Shaping an antibody interface against a Rieske domain

A protein surface that sets acidic side chains beside aromatic rings and exposed backbone poses a mixed chemical problem. A binder must cover the rings while replacing the hydrogen bonds that the polar groups would otherwise make with water. The target here, a bacterial Rieske domain-containing protein, offers such a surface to an antibody Fv. All structures and outcomes below are computed predictions, with no measured affinities behind them.

Target sequence: MPNAAFMFVKLASQSELPAEGEAKEFALGDKVICVANVNGVISAIDNVCLHRGGPLGQGTIEGDKLVCPWHGWQWDPKTGQAAHNPAAKLAIYPLKIENGEVMIEV

Starting Fv: VH: QVQLVQSGAEVKKPGASVKVSCKASGYTFTSYAMHWVRQAPGQGLEWMGRILPRNGNTKYAPRLQDRVTMTRDTSTSTVYMELSSLRSEDTAVYYCARSKDSSLAYWGQGTTVTVSS VL: DVVMTQSPLSLPVTLGQPASISCKSSQSLGPDDGYAPLNWFQQRPGQSPRRLIYWVSILDSGVPDRFSGSGSGTDFTLKISRVEAEDVGVYYCMQYWLNLFTFGQGTRLEIK

In silico complex, binder last:
Amino acid sequence: MPNAAFMFVKLASQSELPAEGEAKEFALGDKVICVANVNGVISAIDNVCLHRGGPLGQGTIEGDKLVCPWHGWQWDPKTGQAAHNPAAKLAIYPLKIENGEVMIEV
Amino acid sequence: QVQLVQSGAEVKKPGASVKVSCKASGYTFTSYAMHWVRQAPGQGLEWMGRILPRNGNTKYAPRLQDRVTMTRDTSTSTVYMELSSLRSEDTAVYYCARSKDSSLAYWGQGTTVTVSS
Amino acid sequence: DVVMTQSPLSLPVTLGQPASISCKSSQSLGPDDGYAPLNWFQQRPGQSPRRLIYWVSILDSGVPDRFSGSGSGTDFTLKISRVEAEDVGVYYCMQYWLNLFTFGQGTRLEIK
Repeated sequence: MPNAAFMFVKLASQSELPAEGEAKEFALGDKVICVANVNGVISAIDNVCLHRGGPLGQGTIEGDKLVCPWHGWQWDPKTGQAAHNPAAKLAIYPLKIENGEVMIEV
Repeated sequence: QVQLVQSGAEVKKPGASVKVSCKASGYTFTSYAMHWVRQAPGQGLEWMGRILPRNGNTKYAPRLQDRVTMTRDTSTSTVYMELSSLRSEDTAVYYCARSKDSSLAYWGQGTTVTVSS
Repeated sequence: DVVMTQSPLSLPVTLGQPASISCKSSQSLGPDDGYAPLNWFQQRPGQSPRRLIYWVSILDSGVPDRFSGSGSGTDFTLKISRVEAEDVGVYYCMQYWLNLFTFGQGTRLEIK
């Protein structure tokens, strides 16, 4: 497969990032990206919970896990893995902040 | 170790309010939701609602939402549950419980509230 | 709302014999892969509830391995392989749905 599409694109301004202990949804084209702030560490993952499609960016943070608001599935936002089923994994997106802008690699 | 210590027993008349406290220790208070569950004498467990201590956001059981208020004080690591317009059927043991694993992993010792005329 | 229905409500058991408690949800708690937010609690006489099992089958710390949980979809079971005197109490299932917890009505286990 050609790999010419691997690049960082702007997702949001830095001021739009979730506060510590919160998660938020961001649109990027036809995708919705969940951004979570766990103890100051910002992570970006797919927004659709693999259980039943719950919107992860509308969930809560408990400890170091993102909790889906629908059925309470817990996800590690750094790895995309479900806490109780590591084979269930969401896409993660490398993220960096440059010049006040949040960039993710898609 | 996680510890949840609740305030003492209360006796109230119908129509009054009660405010029960739950002091948490042994973990980062703002990182986990705190729930309240009650148990009428000889009855099962009834979930009342929860508060997110980081921001004070609450979700209440629909049956109780008009009468229950949950608050927290992050400086003392304490959650409060206030139930207003008390009726005799509100007589129960009230428990705080801290979430973990989409479950209620840690429980307080319970606070008996008796509502009698 | 999800309704959790336990059976039996009263369970007299002879010491050393197995016990089994059923919990049924009014709607599916997830795929048939054994991963659901289904929990079991024990309440000994005069005590606060204690978590035994979470996520269908994971034993909480300090819970003896004679306890086990299983099930998927709408049907869940708590088993005690050999009942001991200390197991007397009321057992509750509980699930998470739409930011709400819902308890079963409880099963009272007694030694006969």

Binder residues carry the prefix H: or L: for the heavy or light chain and are numbered sequentially along each chain; target residues have no prefix. Initially, the heavy chain faces Glu20 and the stretch from Thr60 to Gly63, while the light chain covers His51, Arg52, Trp70 through Trp73, and His84. Each design is made from the current lead and compared with it, beginning with the starting Fv.

Design 1 changes L:tyrosine 35 to phenylalanine in CDR-L1. The tyrosine lies against Trp73, His84 and Asn85 and hydrogen-bonds to the His84 backbone. Predicted binding is essentially unchanged, and the mutation is not kept. Phenylalanine loses the hydrogen bond but retains the packing, suggesting that the hydroxyl adds little.

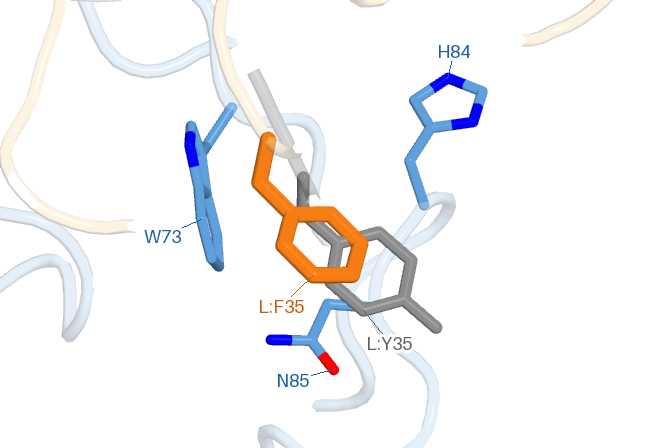
L:tyrosine 35 to phenylalanine beside Trp73, His84 and Asn85, with the old side chain gray, the new one orange and target residues blue. Dashes in these pictures mark polar contacts in a single prediction; the text goes by what most predictions agree on, which may be fewer bonds.

Design 2 combines H:arginine 54 to glutamine, L:tryptophan 55 to arginine and L:tyrosine 96 to methionine. H:Arg54 forms a salt bridge with Glu20, L:Trp55 covers Gly72, Trp73 and His84, and L:Tyr96 meets His71 and Gly72. The set is predicted to destabilize the complex severely. No reliable pose emerges, so the loss of aromatic surface and a charge pair is only a plausible cause.

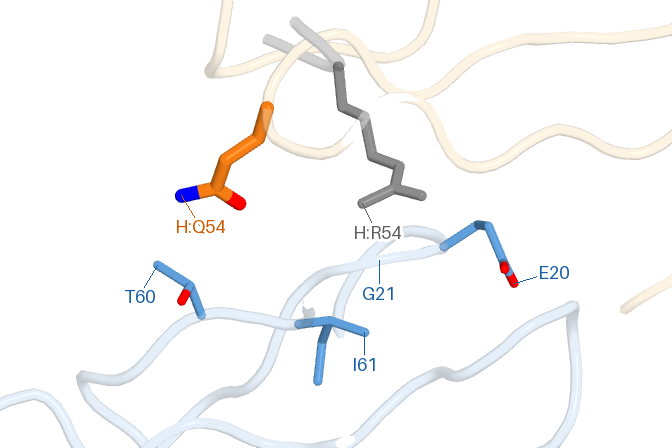
H:arginine 54 to glutamine, with Glu20, Gly21, Thr60 and Ile61.

Design 3 alters CDR-L3 with L:tyrosine 96 to lysine, L:leucine 98 to glycine and L:asparagine 99 to glycine. The tyrosine contacts His71 and Gly72, the leucine holds Trp70 through packing and a backbone hydrogen bond, and the asparagine grazes Pro69 and Trp70. This variant is predicted to bind more weakly. Its placement is uncertain, but adjacent glycines may loosen the loop, and lysine may be costly to bury.

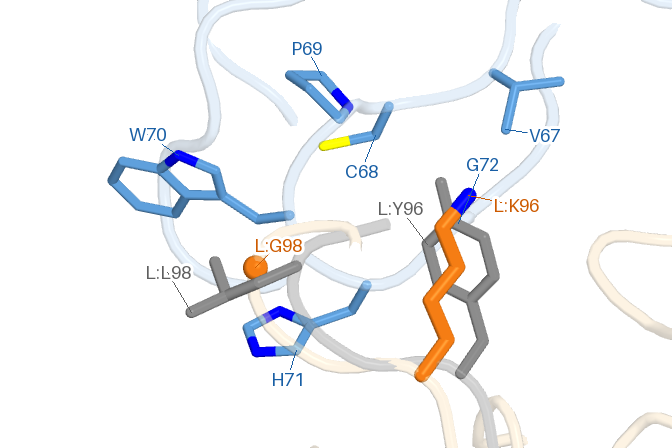
L:tyrosine 96 to lysine and L:leucine 98 to glycine, beside Val67 through Gly72.

Design 4 changes L:serine 28 to histidine and L:tyrosine 35 to asparagine. The serine hydrogen-bonds to Arg52, and the tyrosine rests on Trp73, His84 and Asn85. Much weaker binding is predicted, without a dependable structure. Since the hydroxyl of L:Tyr35 appears dispensable, losing its ring may matter, although the histidine could also be responsible.

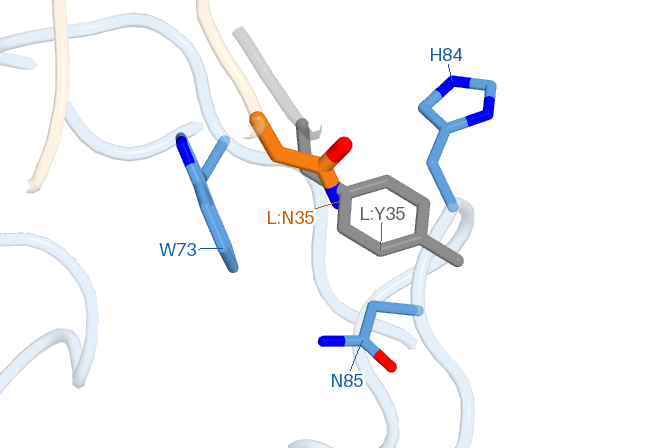
L:tyrosine 35 to asparagine, overlaid on the lead's pose near Trp73, His84 and Asn85.

Design 5 introduces H:lysine 100 to histidine, L:serine 28 to tyrosine and L:tryptophan 97 to histidine. The lysine has no persistent target contact, the serine bonds to Arg52, and the tryptophan leans on His71. Together the mutations are predicted to destabilize the complex. New contacts cannot be assigned; a smaller ring at His71 or crowding near Arg52 might contribute.

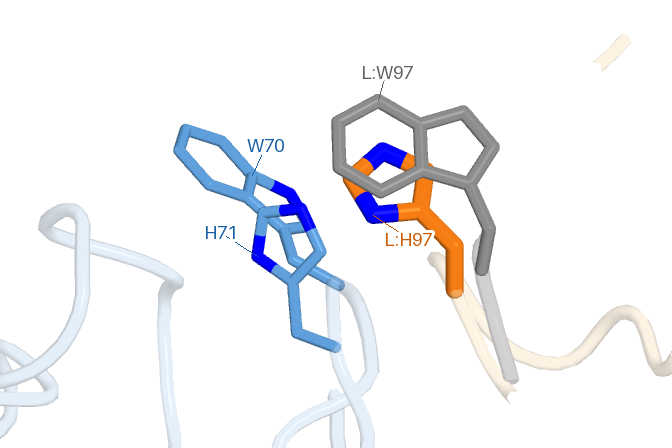
L:tryptophan 97 to histidine, overlaid on the lead's pose beside Trp70 and His71.

Design 6 pairs H:serine 99 to histidine with L:leucine 98 to isoleucine. The serine, in CDR-H3, hydrogen-bonds to Glu62, while the leucine engages Trp70. The pair is predicted to bind more weakly, and its geometry is unresolved. Histidine may be too large for the serine's place, and branching near the backbone may disturb the bond to Trp70.

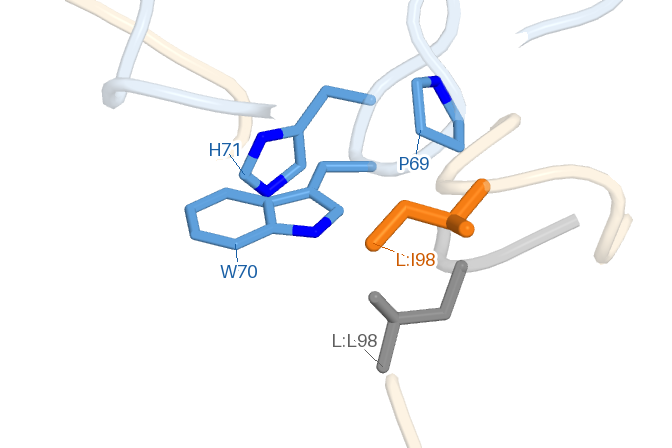
L:leucine 98 to isoleucine, overlaid on the lead's pose with Pro69, Trp70 and His71.

Design 7 changes H:aspartate 101 to histidine, L:proline 37 to tyrosine and L:asparagine 99 to tryptophan. All make only glancing contact: the aspartate with Gln74 and His84, the proline with His71, and the asparagine with Pro69 and Trp70. The predicted destabilization is large. No trustworthy pose results, perhaps because three bulky rings exceed the available room.

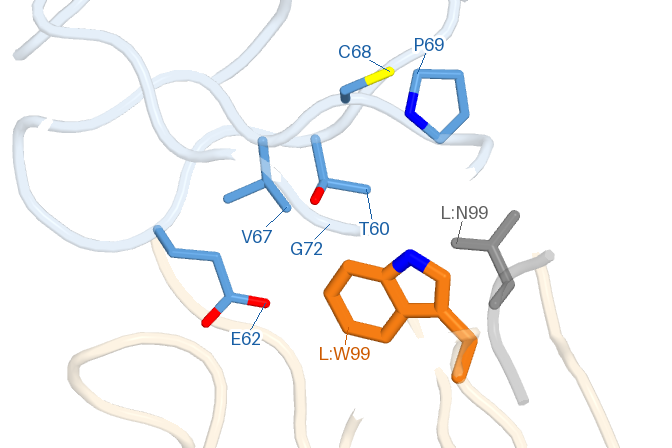
L:asparagine 99 to tryptophan, with Thr60, Glu62, Val67 and Pro69.

Design 8 makes L:glycine 30 to asparagine and L:leucine 98 to valine. The glycine brushes His51 and Arg52, and the leucine sits against Trp70. The Fv is predicted to bind far more weakly and cannot be placed reliably. Valine, like isoleucine, branches at the beta carbon and may suit this loop poorly, but replacing glycine could also strain CDR-L1.

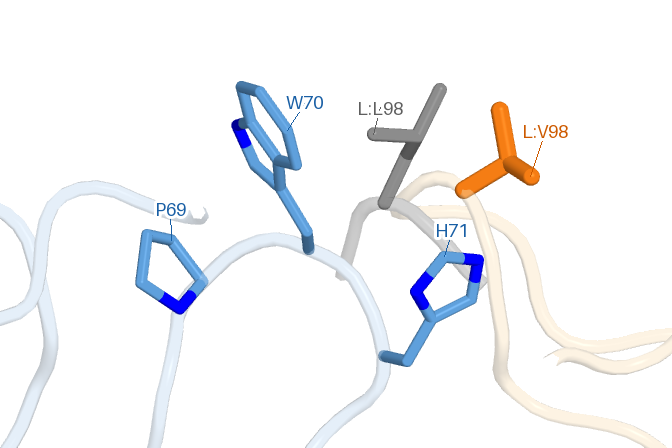
L:leucine 98 to valine, overlaid on the lead's pose near Pro69, Trp70 and His71.

Design 9, still built on the starting Fv, changes only L:tyrosine 96 to phenylalanine, where the old ring meets His71 and Gly72. The mutation is predicted to stabilize the complex, and this design becomes the current lead. L:Phe96 touches Trp70 and His71 only lightly, but the backbones of H:Asp101 and H:Ser102 now hydrogen-bond to Glu62. The H:Arg54 salt bridge and the L:Pro31 contact with His51 disappear. Removing the hydroxyl may let the Fv settle so that CDR-H3 better satisfies the Glu62 carboxylate.

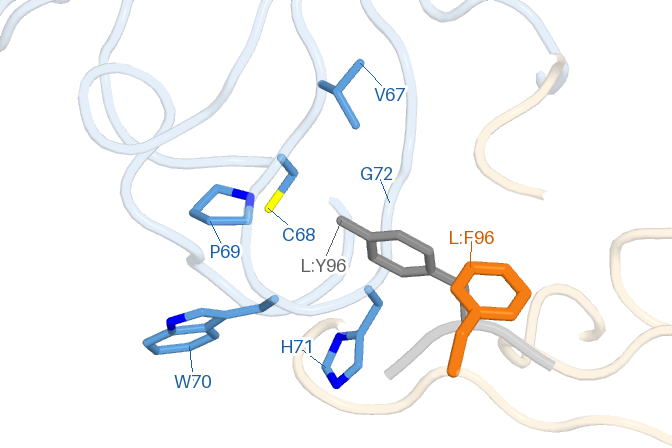
L:tyrosine 96 to phenylalanine, beside Val67 through Gly72.

Design 10 combines H:serine 99 to proline, H:alanine 105 to aspartate and L:phenylalanine 96 to tyrosine. The serine bonds to Glu62, the alanine makes no lasting contact, and the phenylalanine skims Trp70 and His71. Predicted binding falls sharply, leaving no clear pose. Besides undoing the preceding gain, the set removes a Glu62 partner and may distort CDR-H3.

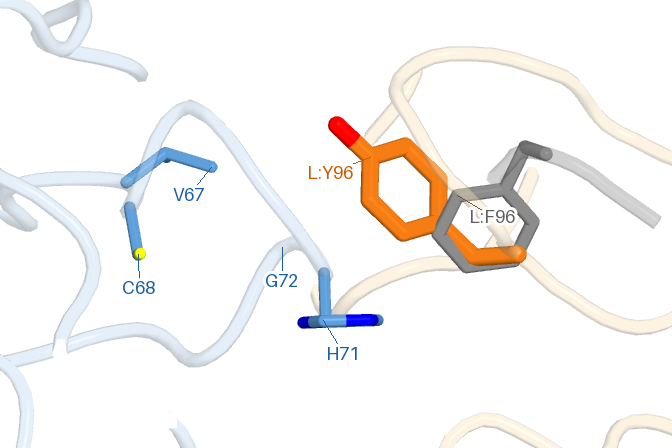
L:phenylalanine 96 to tyrosine, with Val67, Cys68, His71 and Gly72.

Design 11 changes H:serine 99 to arginine and L:aspartate 33 to threonine, replacing residues that hydrogen-bond to Glu62 and His51, respectively. The mutations are predicted to destabilize the complex greatly, and the new contacts are unknown. Arginine complements glutamate in charge but may not fit here; losing the His51 bond is another possible cost.

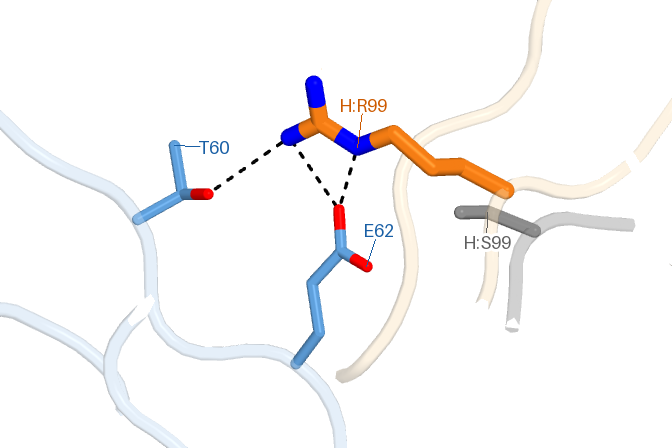
H:serine 99 to arginine near Thr60 and Glu62.

Design 12 joins H:serine 102 to tyrosine with L:phenylalanine 96 to asparagine. This serine hydrogen-bonds to Glu62, Gln74 and the Gly72 backbone, while the phenylalanine lies at the edge of Trp70 and His71. The result is predicted to bind much more weakly. Without a credible pose, one can only infer that tyrosine crowds a close polar network or that asparagine fills the ring's space poorly.

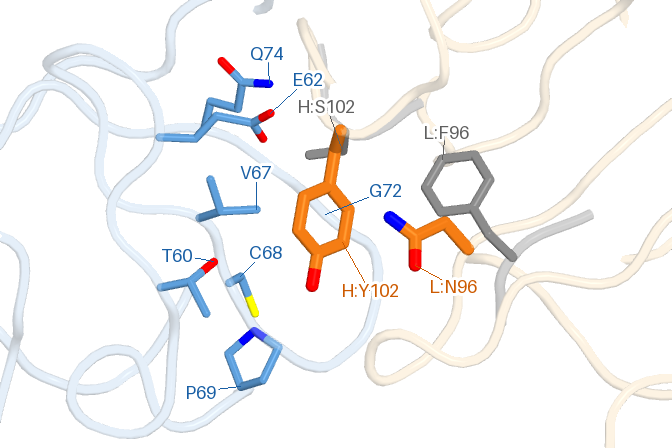
H:serine 102 to tyrosine and L:phenylalanine 96 to asparagine, with Glu62, Val67, Gly72 and Gln74.

Design 13 makes H:serine 99 to threonine, at the Glu62 contact, and L:isoleucine 58 to lysine, where CDR-L2 meets His84. A large loss of stability is predicted, with the binding geometry undetermined. Threonine keeps a hydroxyl, so its added methyl group or the new charge near His84 may be the obstacle.

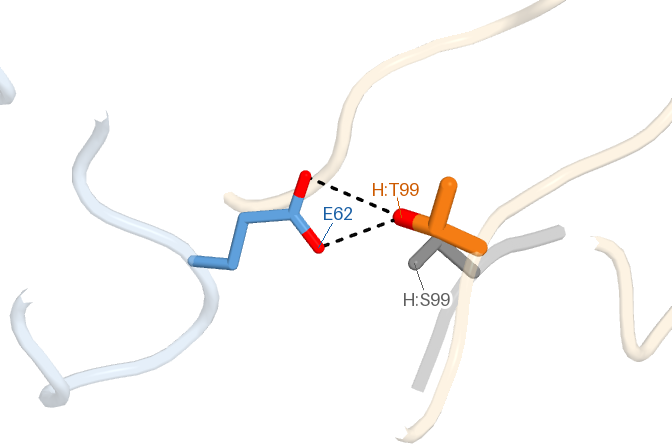
H:serine 99 to threonine beside Glu62.

Design 14 changes H:leucine 52 to phenylalanine in CDR-H2, where the leucine just reaches Thr60. It is predicted to bind more weakly, so design 9 remains the current lead. The ring grazes Ile61, H:Arg54 regains its Glu20 salt bridge, and L:Asn99 gains a bond to the Pro69 backbone. However, H:Asp101 and H:Ser102 lose their backbone bonds to Glu62. This reverses the trade seen in design 9 and suggests that Glu62 is worth more than the salt bridge.

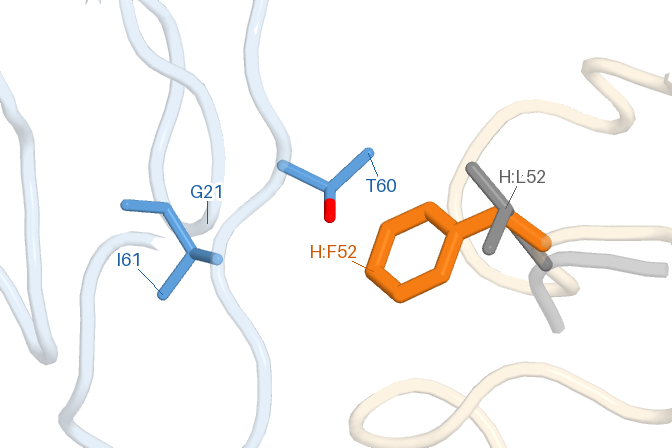
H:leucine 52 to phenylalanine, with Gly21, Thr60 and Ile61.

Design 15 combines H:asparagine 55 to serine, L:tyrosine 35 to phenylalanine and L:proline 37 to valine. The asparagine brushes Glu22, the tyrosine lies on Trp73 and Asn85, and the proline scarcely reaches His71. The combination is predicted to bind far more tightly and becomes the current lead. L:Val37 fits against Gly72 and Trp73, L:Phe35 covers Trp73 and His84, and H:Ser55 remains peripheral. The H:Lys100 backbone now bonds to Glu62, L:Pro31 shifts from Arg52 to Trp73, and L:Trp55 reaches Ala83, while H:Arg54 leaves Gly21 and L:Tyr54 leaves His84. Better nonpolar enclosure of Trp73 is a likely explanation. The neutral result of design 1 makes valine an attractive candidate, but no design isolates it.

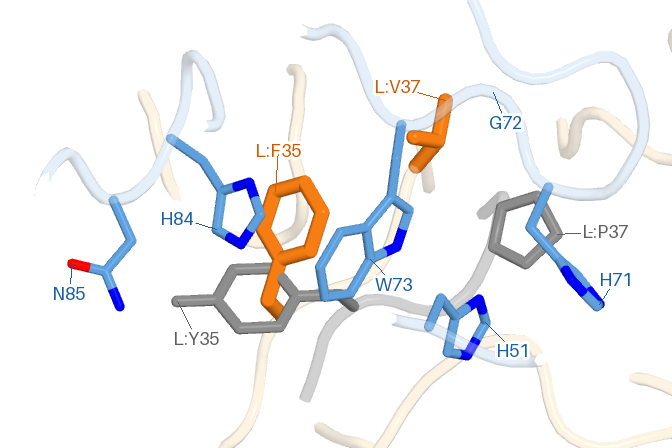
L:tyrosine 35 to phenylalanine and L:proline 37 to valine, with His71, Gly72, Trp73 and His84.

Design 16 changes L:asparagine 99 to methionine and L:leucine 100 to methionine. The asparagine rests against Pro69 and shares a backbone hydrogen bond with it; the leucine has no regular target contact. The pair is predicted to stabilize the complex and is carried forward. L:Met99 preserves both interactions, L:Met100 still makes no steady contact, and L:Phe96 gains packing against Val67. CDR-L3 may seat better, although the contacts do not reveal which mutation helps.

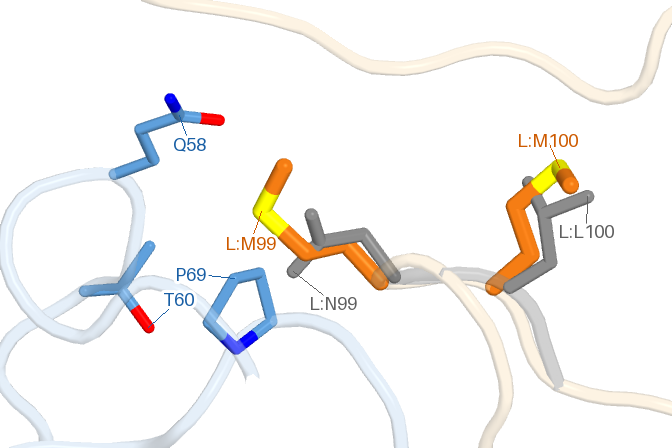
L:asparagine 99 to methionine and L:leucine 100 to methionine, with Gln58, Thr60 and Pro69.

Design 16 is the best overall, carrying the mutations of designs 9 and 15 along with its own. Its interface is modelled with confidence, and it is predicted to bind far more tightly than the starting Fv.

Final Fv: VH: QVQLVQSGAEVKKPGASVKVSCKASGYTFTSYAMHWVRQAPGQGLEWMGRILPRSGNTKYAPRLQDRVTMTRDTSTSTVYMELSSLRSEDTAVYYCARSKDSSLAYWGQGTTVTVSS VL: DVVMTQSPLSLPVTLGQPASISCKSSQSLGPDDGFAVLNWFQQRPGQSPRRLIYWVSILDSGVPDRFSGSGSGTDFTLKISRVEAEDVGVYYCMQFWLMMFTFGQGTRLEIK

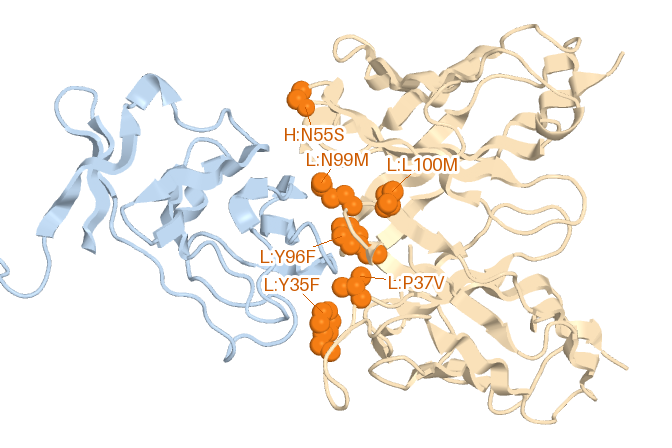
The final complex, with the target pale blue, the binder pale orange and side chains that differ from the start as orange spheres.

Against this target, the predictions favor a compact CDR-H3 that surrounds Glu62 with hydrogen bonds from H:Ser99 and the backbone of H:Lys100 through H:Ser102, with H:Ser102 also engaging Gly72 and Gln74. Beside it they favor nonpolar side chains: L:Pro31, L:Phe35 and L:Val37 around Gly72 and Trp73, L:Trp55 over Ala83 and His84, and L:Phe96 along Val67 and Pro69 through Gly72. L:Trp97 covers Trp70 and His71, while L:Leu98 and L:Met99 pair their backbones with the Pro69 and Trp70 segment.

Single mutations argue against tyrosine in place of L:Phe96 and phenylalanine in place of H:Leu52. More tentatively, because the evidence comes from combinations, the predictions disfavor replacing either CDR-H3 serine at the interface, putting a beta-branched residue or glycine in place of L:Leu98, and exchanging the light chain's aromatic contacts for polar or charged groups. Where the Glu20 salt bridge and the backbone bonds to Glu62 compete, they favor Glu62.